# Nanobody designs against a GNAT family acetyltransferase

The target is a GNAT family acetyltransferase, or possibly one domain of it.

Target sequence: MEIKEEKSRLVLLNAEEEIGEMTWSDAGPDIMIIDHTFVDPAYRGQKLAEKLVSTGVEIARRDGKKVIPLCPYAKKEFERKPEYQDVLRK

Starting nanobody (the binder), numbered sequentially along the chain: QVQLVESGGGLVQAGGSLRLSCAASGSIGSIHISGWYRQAPGKERELVAAIGNKDSSEYYADSVKGRFTISRDNAKNTVYLQMNSLKPEDTAVYYCAAKEVKKGKMYWGQGTQVTVSS

The two are predicted to dock like this:
Amino acid sequence: MEIKEEKSRLVLLNAEEEIGEMTWSDAGPDIMIIDHTFVDPAYRGQKLAEKLVSTGVEIARRDGKKVIPLCPYAKKEFERKPEYQDVLRK
Amino acid sequence: QVQLVESGGGLVQAGGSLRLSCAASGSIGSIHISGWYRQAPGKERELVAAIGNKDSSEYYADSVKGRFTISRDNAKNTVYLQMNSLKPEDTAVYYCAAKEVKKGKMYWGQGTQVTVSS
Repeated sequence: MEIKEEKSRLVLLNAEEEIGEMTWSDAGPDIMIIDHTFVDPAYRGQKLAEKLVSTGVEIARRDGKKVIPLCPYAKKEFERKPEYQDVLRK
Repeated sequence: QVQLVESGGGLVQAGGSLRLSCAASGSIGSIHISGWYRQAPGKERELVAAIGNKDSSEYYADSVKGRFTISRDNAKNTVYLQMNSLKPEDTAVYYCAAKEVKKGKMYWGQGTQVTVSS
């Protein structure tokens, strides 16, 4: 399985089939609002949504941005994971 | 193409209230009106409030918490910003923003002036 980065979007691929995504909005040069996370139900239970969010956090670190985890899944991940707190926009 | 139209700005005394509206028109595909920003003269545009794509999740800048409320009317494809207890430091041009859900392209309105006099 592979995650590809597009403009303000991560695409989760199984071979050439898109099975999930995470999207964000750029709120100026330093803020990234994660506003949608989806994984096809047939592929759930493999921590794929978790990997989408962790990849988004790495993009925030790479680009010097803070994250507002607006979508419910991302919000819950940021509440659970102390290692994401360095990029959390309070 | 998508057009965003802000309305509801104006001149108001400190302590007063205004309600801003942002309506989207010409939408082809999925468009999410994501929130409100403001820009005071000589300052950078800053995020004021945001609202979730498919839920009621809300975000507010610390400077407006407890005074401003964002809301959405999906039937009208409109997002509102209720601004109460206004202060002179809230004076700015207020912009709404939307994004194309799949491509992440951001769209901005032309802005509406809010002026709070002391």

All structures and outcomes described here were computed, and none rests on a binding measurement.

## 1. Y59E + K103D

In the starting design, our first reference, the binder's Tyr59 in CDR2 packed against target Ile68, while Lys103 in CDR3 only grazed target Lys7. Both were changed to acidic residues.

The design ranked lower, and the substitutions were dropped. It could not be placed reliably on the target, so its contacts are unknown. Glutamate is probably a poor substitute for an aromatic ring beside isoleucine, but either change could have contributed.

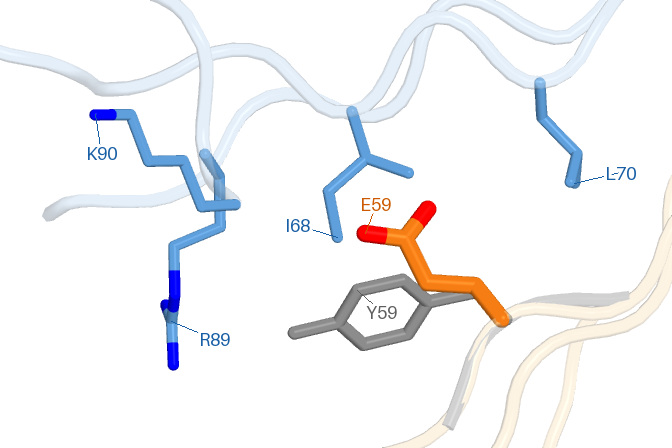
Y59E laid onto the earlier pose near target Ile68, Leu70, Arg89 and Lys90, with the old side chain gray, the new one orange and target residues blue. Each close-up shows one of several predicted models, with close polar atoms joined by dashes; the description keeps to bonds found in a majority of the models.

## 2. H32R + K99L

The binder's His32 in CDR1 had no consistent partner. Lys99 in CDR3 had several on the target: it hydrogen-bonded to Thr23 and the Trp24 backbone, packed against Trp24, Ser25 and Asp35, and formed a salt bridge with Asp35.

With both replaced, the modelled interaction got stronger, and this design became the reference. Arg32 now supplied the salt bridge to target Asp35, while Leu99 lay against target Ser25 and Ala27. Binder Ile33 also reached Asp35, and framework Tyr37 lost its packing on Ala27. The pair may have divided the work well, with one residue meeting the charge and the other covering small side chains on the target's strands.

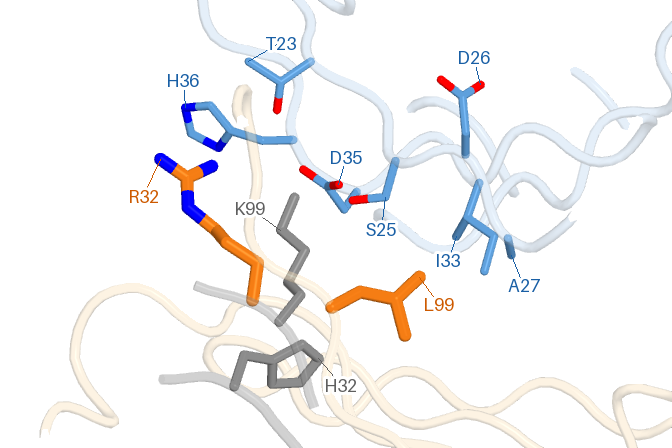
K99L and H32R, with the old binder laid onto the new pose, near target Ser25, Ala27 and Asp35.

## 3. R32F + S57E

These substitutions replaced the binder's Arg32, the partner of target Asp35, and Ser57 in CDR2, which packed on target Leu70 and hydrogen-bonded to its backbone.

The ranking hardly moved, and the reference stayed. Phe32 found no regular contact, and binder Ile33 came off Leu70. Glu57, however, extended along target Leu70, Cys71 and Pro72 and formed a salt bridge with Lys75. A gain at one position may have offset a loss at the other.

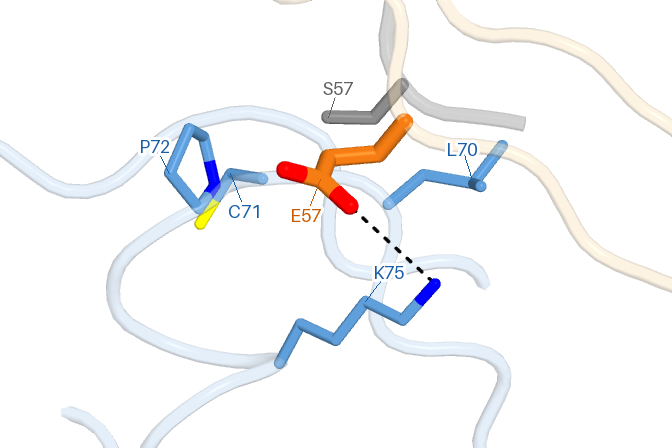
S57E beside target Leu70, Cys71, Pro72 and Lys75.

## 4. G52D

Gly52 in the binder's CDR2 made only marginal contact with target Leu70. Aspartate added a short, charged side chain there.

This design ranked far lower and was discarded. No dependable binding pose emerged, so any explanation is tentative. A carboxylate here would sit near target Leu70 and the already negative Asp35, where it would probably be costly to bury.

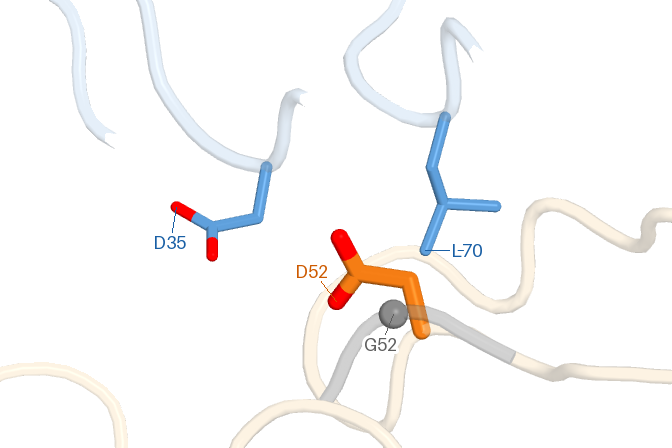
G52D with target Asp35 and Leu70.

## 5. G52N

The same binder glycine, at the edge of target Leu70, was next changed to asparagine.

The predicted interaction became much stronger, making this the new reference. Asn52 packed on Leu70 and hydrogen-bonded to the backbones of target Asp35 and Leu70, while binder Ser57 gave up its own bond to Leu70. Asparagine is about the size of aspartate, but its amide is neutral and can donate hydrogen bonds. That probably let it link two stretches of target backbone where the carboxylate could not.

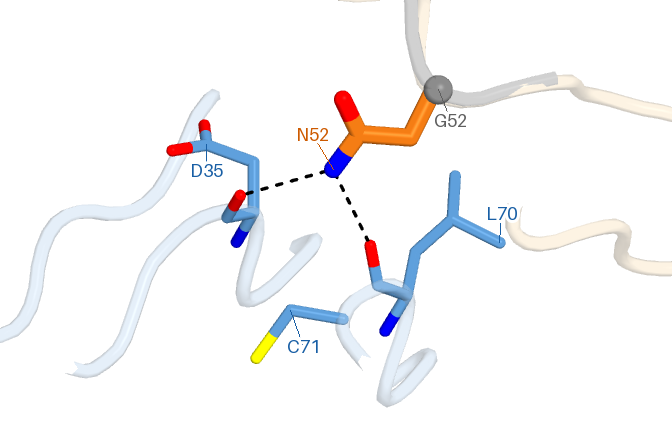
G52N among target Asp35, Leu70 and Cys71.

## 6. Y59M + L99K

By now the binder's Tyr59 packed against target Ile68, Arg89 and Lys90 and hydrogen-bonded to the Lys90 backbone. Leu99 rested on target Ser25 and Ala27. The first became methionine and the second reverted to lysine.

The ranking fell steeply, and neither substitution was kept. The pose was too uncertain to interpret. Losing the tyrosine's contacts could have hurt, as could returning a positive charge to a region that Arg32 already served, but this design could not separate the two.

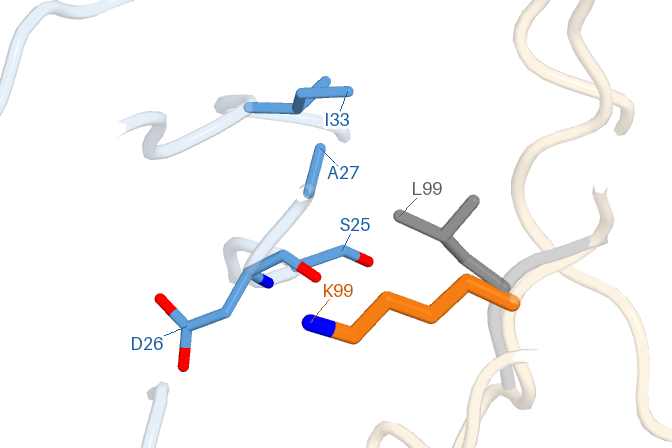
L99K laid onto the earlier pose near target Ser25, Asp26, Ala27 and Ile33.

## 7. R32Q + L99Y

Here the binder's Arg32, which packed and paired with target Asp35, became glutamine. Leu99, on target Ser25 and Ala27, became tyrosine.

The modelled interaction got weaker, so the reference was retained. Gln32 still touched Asp35 but, being neutral, could not form the salt bridge. Tyr99 kept Ala27 and reached target Ile33 while leaving Ser25. The missing charge, the bulkier ring or both may have been responsible.

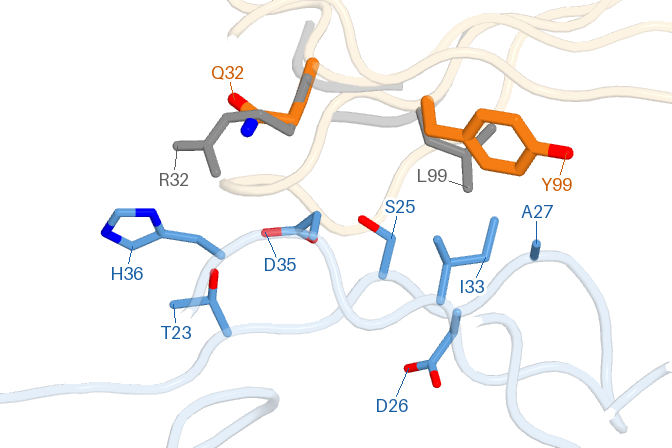
L99Y and R32Q near target Ser25, Ala27, Ile33 and Asp35.

## 8. R32K

This substitution exchanged the binder's Arg32, salt-bridged to target Asp35, for the other strongly basic residue.

The design ranked about level with the reference, which kept its arginine. Lys32 preserved both the packing and the salt bridge, and added a hydrogen bond to target Ser25 with no evident benefit. Either long, positive side chain seemed able to serve Asp35.

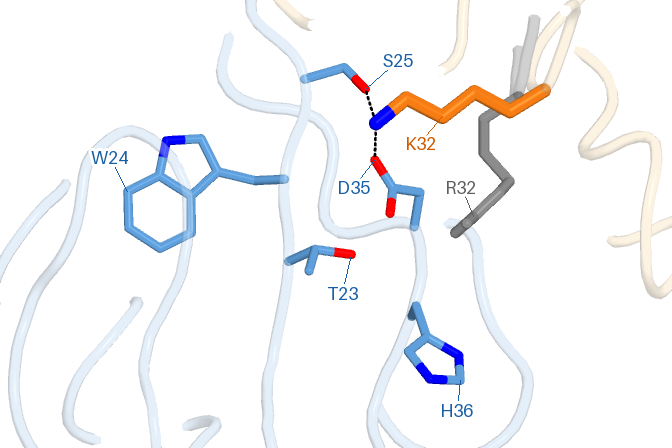
R32K near target Ser25 and Asp35.

## 9. I33L

The binder's Ile33 in CDR1 packed against the target's own Ile33, as well as Asp35 and Leu70. Leucine kept the same volume but moved the branch point outward.

It ranked lower and was not carried forward. Leu33 still met target Ile33 and Asp35 but no longer touched Leu70. With hydrophobicity essentially unchanged, shape was the likely cause: branching next to the backbone may help this residue reach both hydrophobic partners.

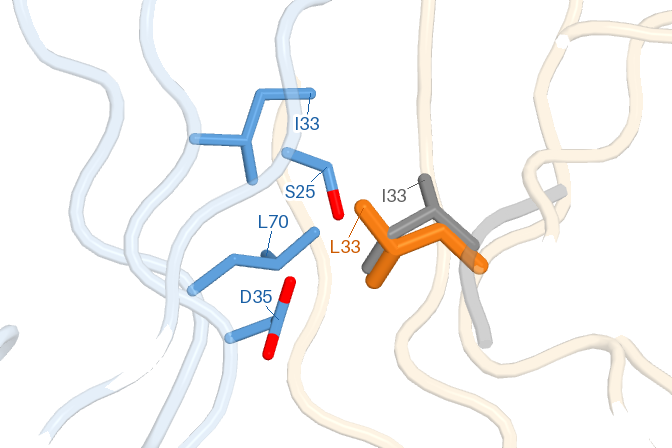
I33L among target Ile33, Asp35 and Leu70.

## 10. K103I

Lys103 in the binder's CDR3 had no persistent target contact in the reference. It was replaced with hydrophobic isoleucine.

The predicted interaction was essentially unchanged, and lysine stayed. Ile103 found no partner either, which suggested that this position lay outside the working interface.

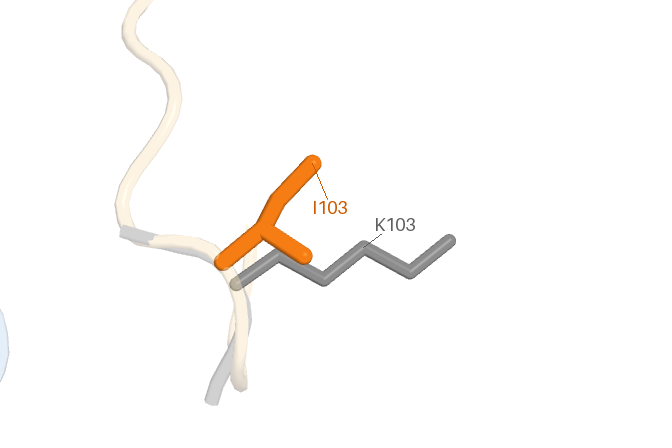
K103I, with no target residue near enough to be drawn.

## 11. I33Y + S57L

Two binder residues touching target Leu70 were enlarged together: Ile33, which also met target Ile33 and Asp35, and Ser57.

The result ranked far below the reference and was set aside. Locally, contacts increased. Tyr33 kept the old partners and hydrogen-bonded to target Ser25, Leu57 added target Cys71 and Pro72, and binder Arg32 reached target Thr23 and His36. Elsewhere, binder Glu58 lost its backbone hydrogen bond to target Lys75, Tyr59 lost its bond to target Lys90, and Leu99 left target Ala27. The added bulk may have shifted the binder away from these more useful contacts.

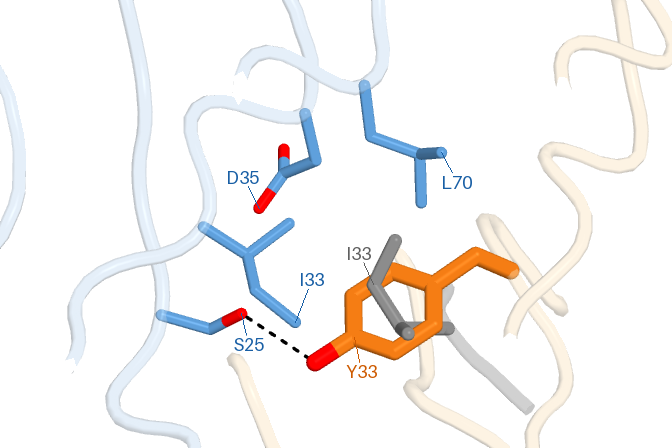
I33Y with target Ser25, Ile33, Asp35 and Leu70.

## 12. Y59M

Methionine was now tested alone in place of the binder's Tyr59, which spanned target Ile68, Arg89 and Lys90 and bonded to the Lys90 backbone.

The modelled interaction got much weaker, and tyrosine was kept. Met59 held only Ile68, losing all contact with the target's last two residues. A flexible hydrophobic chain apparently could not replace the ring and its hydroxyl. This substitution alone may have been enough to explain the drop in design 6, leaving the effect of L99K unresolved.

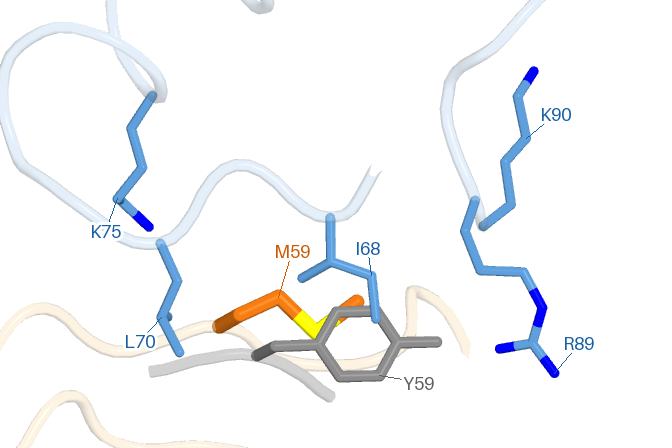
Y59M near target Ile68, Arg89 and Lys90.

## 13. I33V

The binder's Ile33, still against target Ile33, Asp35 and Leu70, was shortened by one carbon to valine.

This design ranked higher and took over as the reference. Val33 kept both hydrophobic partners, target Ile33 and Leu70, and withdrew from Asp35. Valine branches next to the backbone, as isoleucine does and leucine does not, so it may have preserved the useful shape while easing crowding beside the carboxylate.

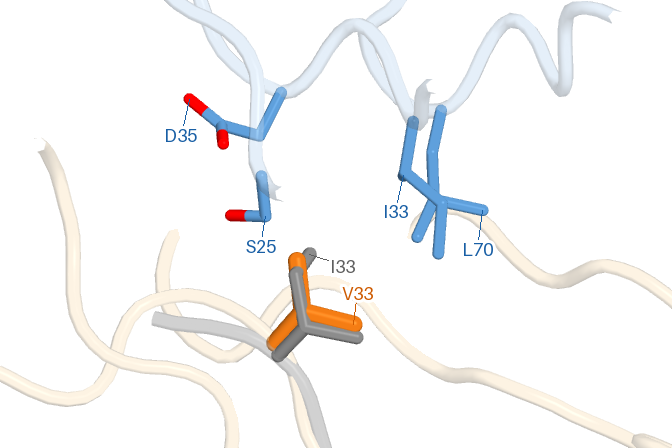
I33V among target Ile33, Asp35 and Leu70.

## 14. V33A + Y59F

Both substitutions trimmed binder side chains. Val33 had packed on target Ile33 and Leu70, while Tyr59 had packed on target Ile68 and Arg89 and hydrogen-bonded to the Lys90 backbone.

A large fall in the ranking followed, and the reference stood. Ala33 scarcely reached Leu70, and binder Leu99 picked up a contact with target Ile33. Phe59 retained the ring's packing but lost the hydrogen bond, consistent with the hydroxyl having made it. Binder Lys102 also moved away from the like charge of target Arg9. Both the lost packing and the lost bond were plausible causes.

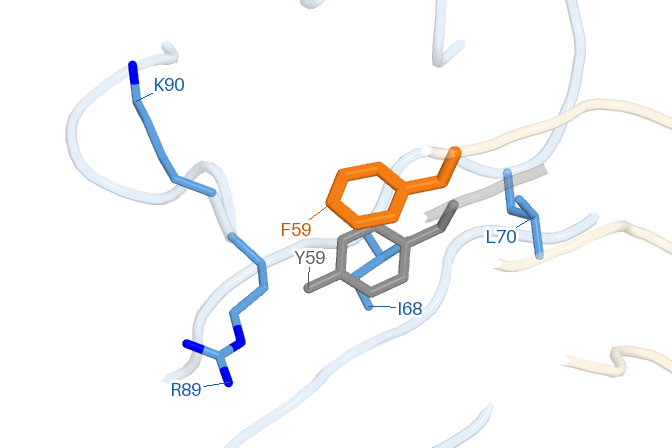
Y59F near target Ile68, Arg89 and Lys90.

## 15. D55Y + V101S

The binder's Asp55 in CDR2 packed only on target Pro72, and Val101 in CDR3 had no stable partner.

Changing both strengthened the predicted interaction, and the pair entered the reference. Tyr55 packed against target His36, Cys71 and Pro72 and hydrogen-bonded to His36. Ser101 hydrogen-bonded to target Thr23 and Asp35, and neighboring binder Lys102 gained a backbone-to-backbone bond with target Trp24. The ring probably covered its patch better than aspartate, while the small hydroxyl suited the polar strand surface. Their separate contributions were not tested.

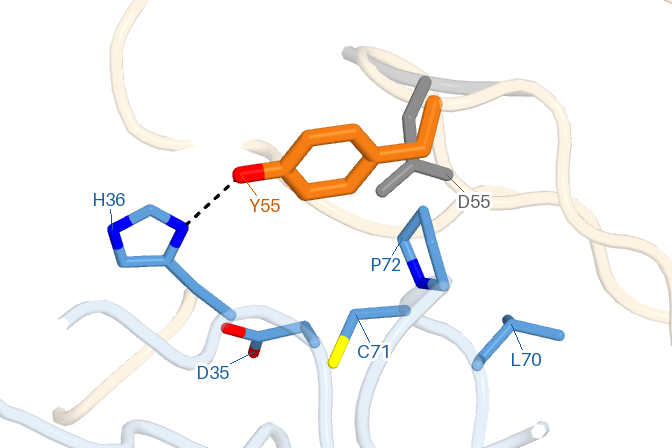
D55Y near target His36, Cys71 and Pro72.

## 16. S57V + K102R

The binder's Ser57 lay against target Leu70. Lys102 packed on target Arg9 and Thr23, close to the arginine's positive charge, and its backbone was bonded to target Trp24.

The design ranked much the same as the reference and was not adopted. Val57 extended its packing to target Cys71, Pro72 and Lys75, while Arg102 reproduced the lysine's contacts, including the charge proximity. The contacts did not explain why the extra packing brought no net gain.

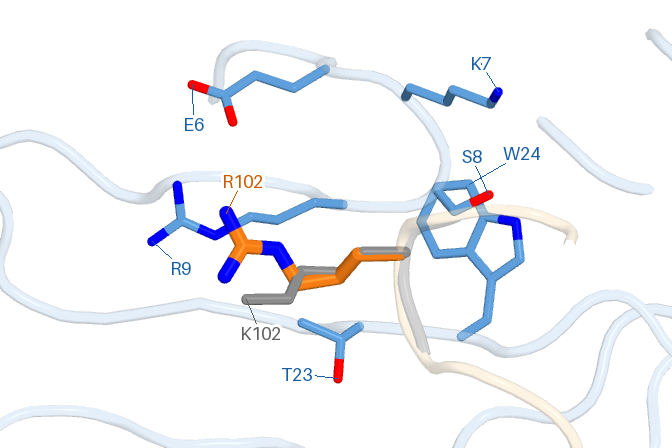
K102R near target Arg9, Thr23 and Trp24.

## 17. K102Y

Tyrosine removed the positive charge of the binder's Lys102, which sat against target Arg9 and Thr23 with its backbone bonded to Trp24.

The modelled interaction showed no clear change, and lysine remained. Tyr102 packed on target Ser8, Arg9 and Thr23, but the bond to Trp24 disappeared. Relief of repulsion may have balanced that loss, or neither may have mattered much.

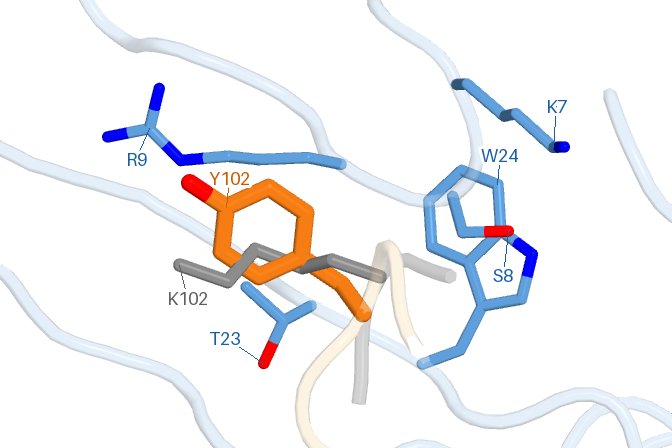
K102Y near target Ser8, Arg9, Thr23 and Trp24.

## The best design and what the target wants

Design 15 was the best overall, carrying H32R + I33V + G52N + D55Y + K99L + V101S. It ranked far higher than the starting nanobody, and its interface was predicted with confidence.

Final sequence: QVQLVESGGGLVQAGGSLRLSCAASGSIGSIRVSGWYRQAPGKERELVAAINNKYSSEYYADSVKGRFTISRDNAKNTVYLQMNSLKPEDTAVYYCAALESKKGKMYWGQGTQVTVSS

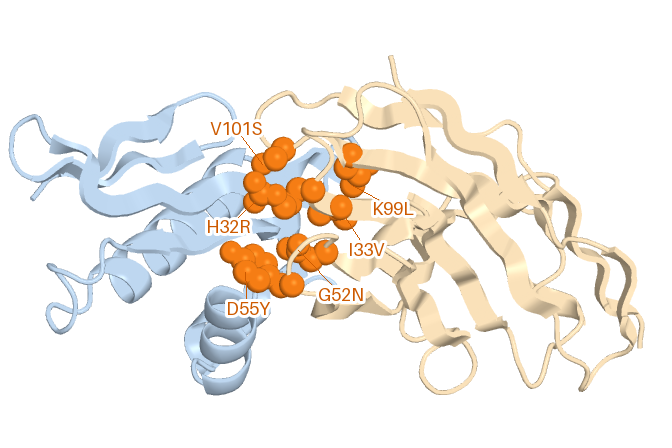
The final complex, with the target pale blue, the binder pale orange and side chains that differ from the start shown as orange spheres.

The predictions favor a binder centered on target Asp35 and Leu70. The clearest single gain came from asparagine at binder position 52, bonding to both backbones. Beside it, position 33 favors valine, compact and branched, against target Ile33 and Leu70. Position 32 accommodates arginine or lysine as a partner for Asp35. Position 59 favors tyrosine, with its ring on target Ile68 and Arg89 and a hydrogen bond to the Lys90 backbone.

Three further choices were supported only in pairs: leucine at binder position 99 on target Ser25 and Ala27, tyrosine at 55 against target His36, Cys71 and Pro72, and serine at 101 between target Thr23 and Asp35. The changes tried at 102 and 103 made little difference, and larger residues at 57 brought no demonstrated gain.

The predictions argue against aspartate at 52, leucine at 33 and methionine at 59. Designs with tyrosine or alanine at 33, or glutamate or phenylalanine at 59, also ranked lower, although each carried a second substitution. Extra contacts alone were a poor guide, and the favored side chains fitted closely while preserving the hydrogen bonds to the target's backbone around them.